Scientist: Our target is the ascorbate-specific PTS system EIIA component.

Target sequence: MLIKLLSKNQRIMFEDKPITWVESIEKVSKPLLNESAIKESYVQKMIDNVNDLGPYIVIAPKIALAHARPEDGVNEMGLSLLVSKEPVKFSEKEEHNAQLIFALAATDSVSHLSLLSDLAQIFSDQANIDSLCELRTPEEVLQFISKCLGVVE

Starting minibinder: RKMTYGNTDIDYDPETRKGTMFFRNVEMPDPEAPPFNALVNFAFEDGEWIIKSIRGYDLDGNEIELTKQERFKVKLLAVPAPPEVLLLR

Predicted structure:
């Protein structure tokens, strides 16, 4: 599922300049907005959640998984990735810095479970996280993810 | 306060700001990997979501050791809970 969602047009993006965490969520959300997978209200709710709850979306060093509830504005399942060259700071603590920022849109509590399994297989190993942070094209990212999951295509 | 969300039971105490999540029938992509249940203890401390522990169980209720991949999947399953838990207030 991970490869399927990320293979869609413009779902893997890169940023070379330092940006704020708000800017990172806005940027990673753009492909999903452009294809109407999510509404603008969903983007705002993801930002509001981090403001209200702290940086809970930083799921491991270097990785954030931005999301909100389906009812906050999801039209269809989607995933996008921003690979940031510079660490994006989600708090003053360095453990909340991220370079891989995902935006996840799920339509219900079950449809995304296969995706979470794929993410867990890859990102339970820090070396994979570190390697992904160094990639610079969507093709490199997709090839690396395919290798990690043992999937050809 | 208690709620059921999909295959997950959440029990949260707003006075102590601590709770549990119990995930039922968690499946891994490897068809050889048996499904399992998981218990997550969590807290909100100083404005931060913190997972205190993750414990795994087979479907008969016996505690088992989870692999790194299984633990990470449970962690990812828990990530949506903070917004849902605050709606219980």

All structures and binding outcomes here are computed, not measured.

The first round is P29F+F72Y+L87F. The binder's loop residue Pro29 rests on target Ser117. In its helix, Phe72 covers target Ile59, Ala60, Ala120, Phe123 and Ser124, and Leu87 grazes Arg69. Is this variant predicted to bind more strongly?

Colleague: No, it appears to bind far more weakly, and we keep the starting design. It has no reliable placement to inspect, though tyrosine's hydroxyl may suit that largely nonpolar patch poorly.

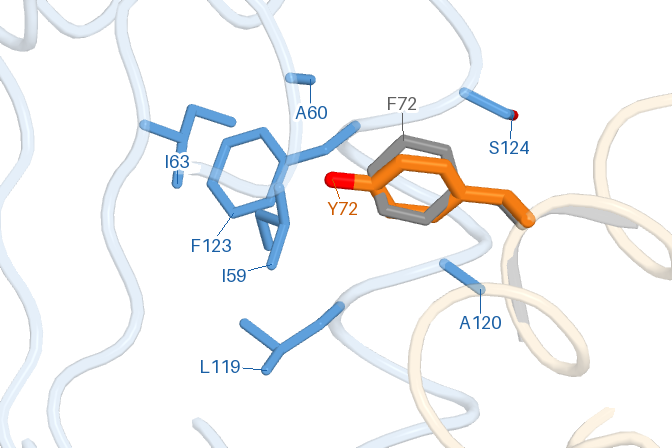
F72Y, overlaid on the earlier pose near target Ile59, Ala120 and Phe123, with the old side chain gray, the new orange and target residues blue. Each close-up shows one of several predicted models, with close polar atoms joined by dashes; the text goes by what most predictions agree on, which may be fewer bonds.

Scientist: Binder Phe44, on a strand, brushes target Leu53, while helical Lys73, beside Phe72, hydrogen-bonds to target Ser117. If we make F44L+F72K+K73V, do we lose affinity?

Colleague: Yes, predicted affinity falls. The binding geometry is uncertain, but burying a charge at 72 or sacrificing the hydrogen bond at 73 could be costly.

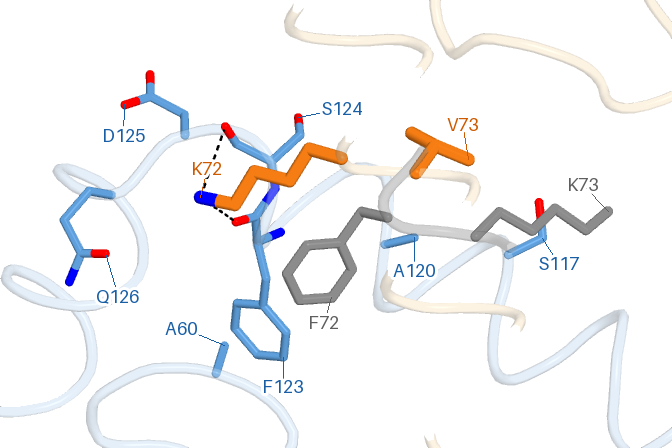
F72K+K73V near target Ser117, Ala120 and Phe123.

Scientist: The binder's loop residue Gly6 skims target Ser109, and its strand residue Trp49 lies against target Tyr56. How is the favourability of binding affected by G6H+W49L+K73T?

Colleague: It goes down in the prediction, again without a dependable structure. Shortening Lys73 or losing the aromatic ring at 49 might contribute.

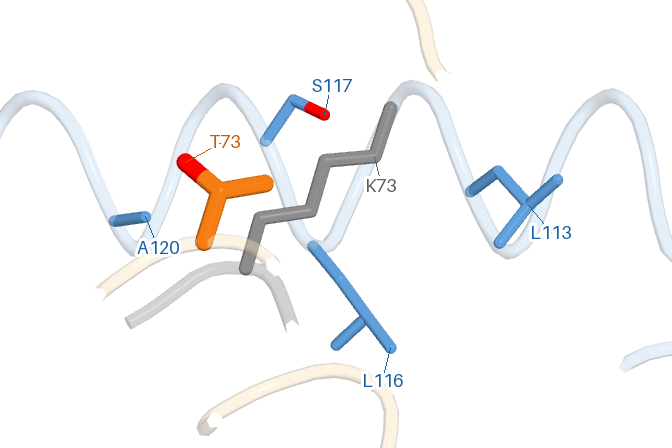
K73T near target Leu113, Leu116 and Ser117.

Scientist: In the binder's helix, Val79 contacts target Ile59 and His67, Pro80 hardly reaches His67, and Glu84 forms a salt bridge with target Arg69. Is V79T+P80M+E84Y likely to reinforce the interaction?

Colleague: Yes, it is predicted to be greatly reinforced, and this becomes the working design. Met80 reaches target His67, Leu104 and His112, Thr79 keeps a backbone hydrogen bond to His67, and Tyr84 lies against Arg69. Replacing a helix-straining proline with a flexible, pocket-filling side chain plausibly helps, though no mutation is isolated.

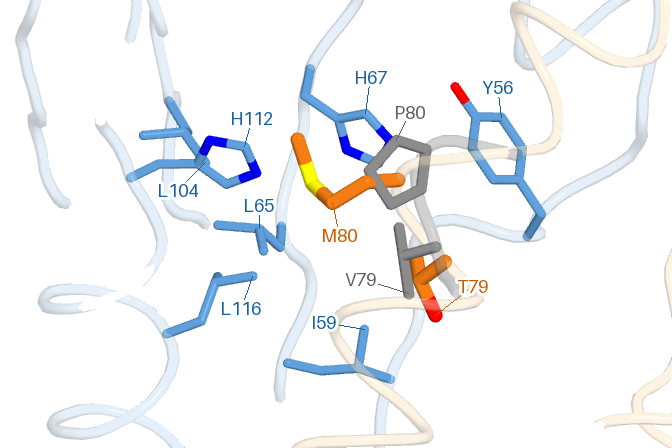
V79T+P80M near target Tyr56, His67, Leu104 and His112.

Scientist: Early in the helix, Lys68 grazes target Ser124 and Gln69 meets target Gln121. How does K68L+Q69N+M80N, which also replaces that methionine, compare with the working design?

Colleague: Its predicted affinity falls far short. Asn69 and Asn80 hydrogen-bond to target Ser124 and His112, respectively, but that probably cannot repay the lost packing at 80.

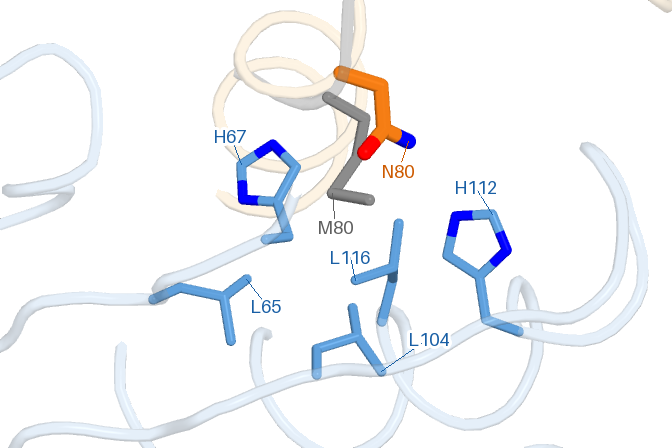
M80N near target His67, Leu104 and His112.

Scientist: W49F+M80F+Y84E changes the residues facing target Tyr56, the Leu104 pocket and Arg69. Does it render the binder less effective?

Colleague: Yes, binding is predicted to weaken. Phe49 preserves its contacts, Glu84 regains the salt bridge, and Phe80 adds target Leu65 and Leu116. However, Thr79 loses its packing against target Tyr56 and Ile59, so the rigid ring may displace its neighbour.

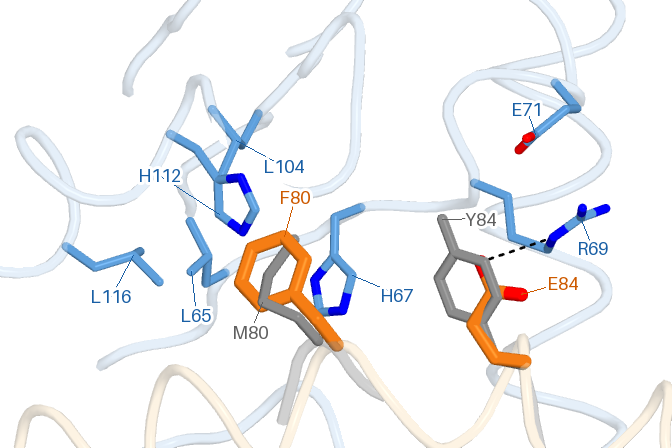
M80F+Y84E near target Leu65, His67, Arg69 and His112.

Scientist: Helical Leu77 touches target Leu116, and Leu86 touches target Asp52 and Leu53. Is G6S+L77Y+L86V, including the glycine near target Ser109, predicted to bind more strongly?

Colleague: No, it appears comparable, so we leave it aside. Tyr77 adds target Leu113, while Val86 only brushes Leu53 and Ser6 has no lasting contact. Gains and losses may cancel.

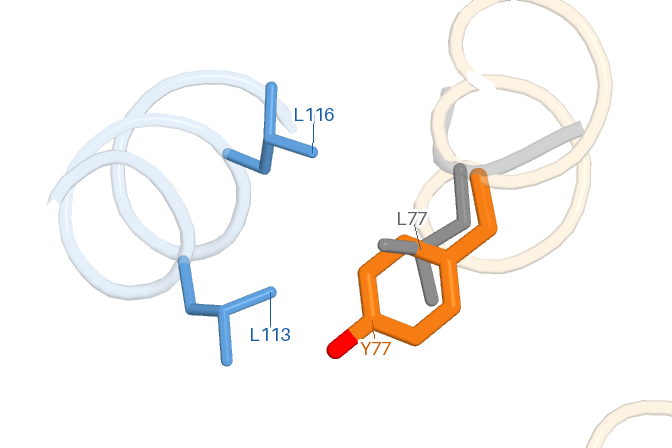
L77Y beside target Leu113 and Leu116.

Scientist: Along the helix, Gln69 meets target Gln121, Leu77 meets Leu116, and Thr79 meets Tyr56, Ile59 and His67. If we make Q69E+L77M+T79V, do we lose affinity?

Colleague: No, we gain predicted affinity, and all three mutations carry forward. Glu69 adds target Ala120, Met77 shifts to target Leu113, and Val79 keeps threonine's partners. The binder's Gly6 backbone also hydrogen-bonds to target Ser109, and Trp49 gains packing on target Leu53. The overall fit may improve, but the contacts single out no cause.

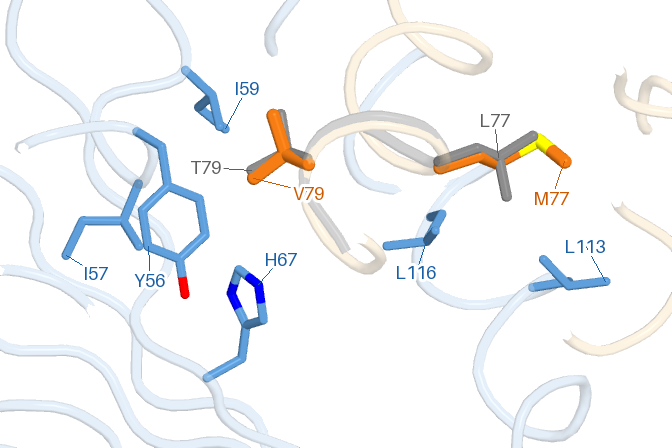
T79V+L77M near target Tyr56, Ile59 and Leu113.

Scientist: Toward the helix ends, Lys68 now rests on target Ser124, Pro82 on Leu53 and Tyr56, and Tyr84 on Arg69. How does K68P+P82A+Y84E affect the favourability of binding?

Colleague: It is predicted to go up, giving a new working design. Pro68 skims target Ser124, Ala82 keeps Tyr56, and Glu84 pairs with Arg69. Met80 additionally reaches target Leu65 and Leu116. Alanine may let the helix settle better. The salt bridge could help, although it also appears in the weaker Phe80 variant.

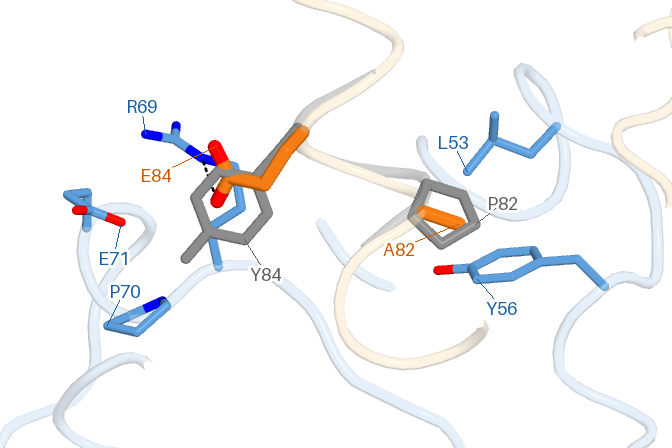
Y84E+P82A near target Leu53, Tyr56 and Arg69.

Scientist: On the binder's strands, Asn37 has no stable partner, while Trp49 contacts target Leu53 and Tyr56. Helical Val79 sits against target Tyr56 and Ile59. Is N37D+W49F+V79I likely to reinforce the interaction?

Colleague: No, the prediction leaves it as is. Asp37 stays unengaged, and Phe49 and Ile79 preserve the packing and backbone hydrogen bonds, suggesting that similar side chains suffice.

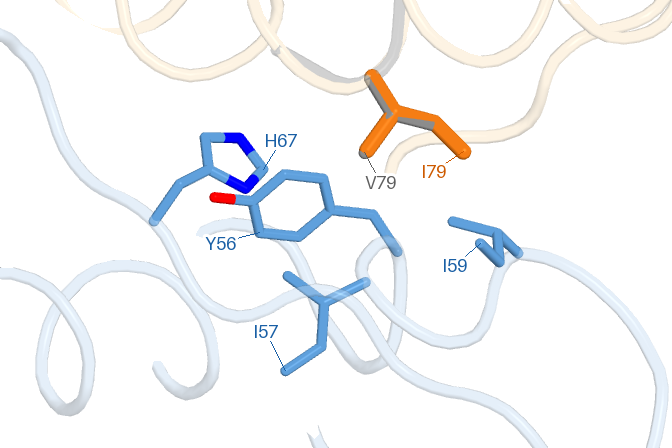
V79I near target Tyr56, Ile59 and His67.

Scientist: In the helix, Pro68 skims target Ser124, Lys75 hydrogen-bonds to the target's Ile59 backbone, and Leu76 nestles among target Ile59, Leu116, Leu119 and Ala120. How does P68H+K75F+L76T compare in affinity?

Colleague: It is predicted to match the working design closely. His68 stays peripheral, Phe75 touches target Ile59 without the hydrogen bond, and Thr76 keeps only Leu116. Met77 gains target Leu116, but the contacts don't fully explain this tolerance.

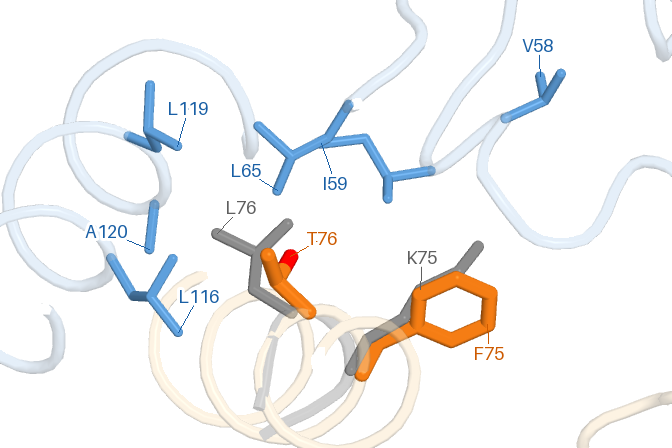
L76T+K75F near target Ile59, Leu116 and Leu119.

Scientist: P68K+M77L+M80W replaces that proline and the methionines on target Leu113 and in the Leu104 pocket. Does it make binding less effective?

Colleague: No, equally effective, as modelled. Trp80 hydrogen-bonds to target His112 and His67 and reaches Ala106, but loses Leu65 and Leu116. Lys68 gains contact while Leu77 loosens, so these may be even trades.

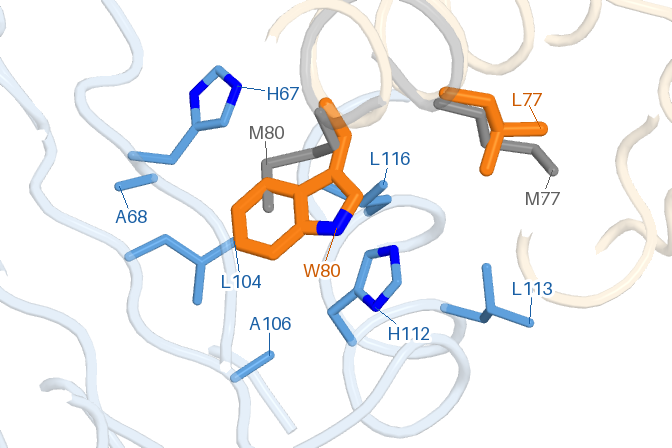
M80W+M77L near target His67, Ala106, His112 and Leu113.

Scientist: Strand residue Tyr5 touches target Ser109, Pro68 remains near target Ser124, and Glu69 meets target Ala120 and Gln121. Is Y5A+P68T+E69K predicted to bind more strongly?

Colleague: No, it appears comparable. Ala5 loses contact, Thr68 grazes target Ser124, and Lys69 retains Gln121. Neither the ring at 5 nor the negative charge at 69 seems essential.

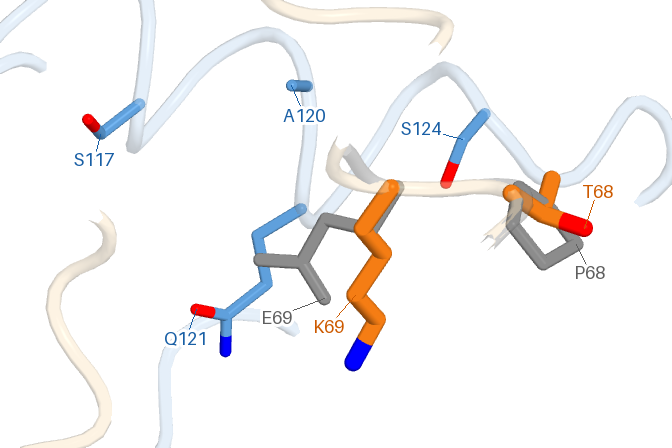
E69K+P68T near target Ala120, Gln121 and Ser124.

Scientist: Loop residue Glu27 brushes target Ser117, Phe44 now leans on target Leu53, and Phe72 covers the target's Phe123 patch. With E27K+F44N+F72L, do we lose affinity?

Colleague: No, predicted affinity is kept. Lys27 and Asn44 make only glancing contacts. Leu72 loses target Ile59 and Ala60 but holds Ala120, Phe123 and Ser124, so a smaller nonpolar side chain may suffice.

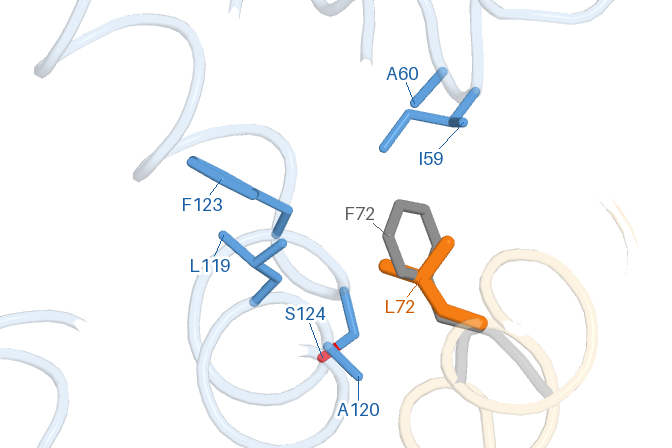
F72L near target Ile59, Ala120 and Phe123.

Scientist: Binder loop residues Glu32 and Thr67 lack lasting contacts, while Val79 meets target Tyr56, Ile59 and His67. How does E32D+T67D+V79T affect the favourability of binding?

Colleague: It is essentially unaffected in the prediction. Both aspartates stay unengaged, and Thr79 keeps valine's contacts, probably because their branched shapes are similar.

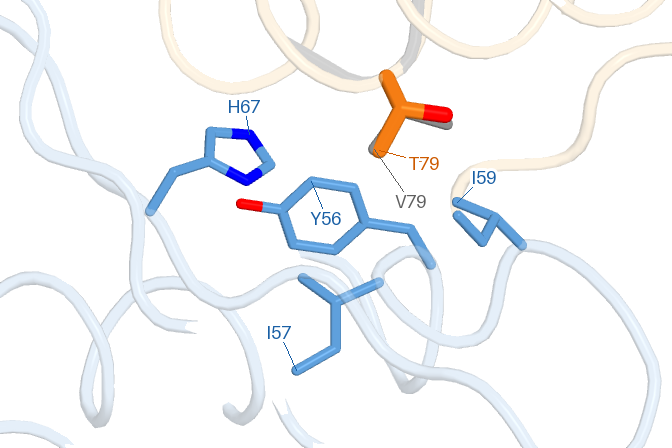
V79T near target Tyr56, Ile59 and His67.

Scientist: P68Q+L76M+E84W changes the helix residues facing target Ser124, the Leu119 patch and Arg69. Is the interaction likely to be reinforced?

Colleague: No, it is expected to stay about the same. Gln68 hydrogen-bonds to the target's Ser124 backbone, Met76 adds target Leu65, and Trp84 covers target Arg69 and Pro70. Losing the salt bridge and Met80's contact with target Leu116 may offset those gains.

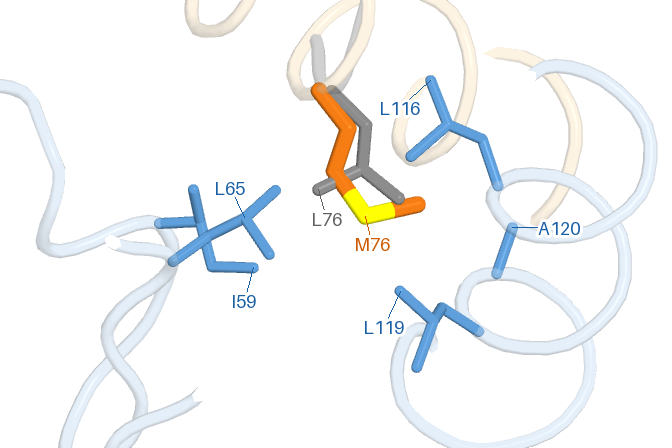
L76M near target Ile59, Leu65 and Leu116.

Scientist: Which design is best overall?

Colleague: The working design from round nine, predicted to bind far better than the start. Its net changes are K68P+Q69E+L77M+P80M+P82A.

Final sequence: RKMTYGNTDIDYDPETRKGTMFFRNVEMPDPEAPPFNALVNFAFEDGEWIIKSIRGYDLDGNEIELTPEERFKVKLMAVMAAPEVLLLR

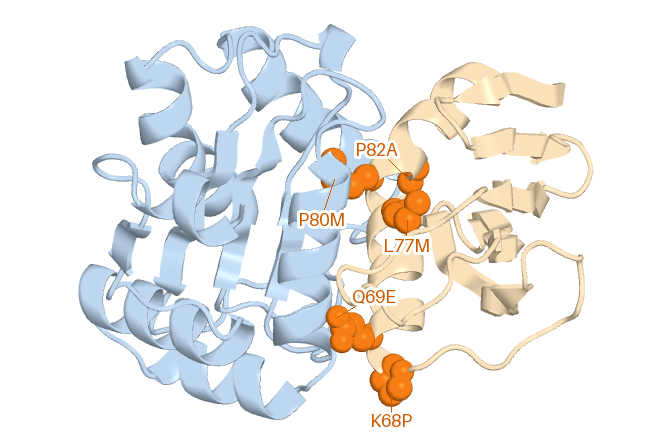
The final complex, with the target pale blue, the binder pale orange and side chains differing from the start as orange spheres.

Scientist: What does this target want from a binder?

Colleague: The predictions favour a helix laying nonpolar side chains along the target, though grouped mutations make each preference an inference. The clearest is methionine at binder position 80, among target Leu65, His67, Leu104, His112 and Leu116, with tryptophan tolerated. Position 72 suits phenylalanine or leucine, and 79 suits valine, isoleucine or threonine. Leucine or methionine fills the space at 76, although threonine is tolerated.

Around that core, the predictions favour an aromatic residue at 49 and alanine at 82 against target Tyr56, and Lys73 bonding to target Ser117. Position 84 can meet target Arg69 with glutamate or an aromatic ring, while 68 is permissive. They lean against proline, asparagine or phenylalanine at 80, a hydroxyl or charge at 72, and short branched residues at 73.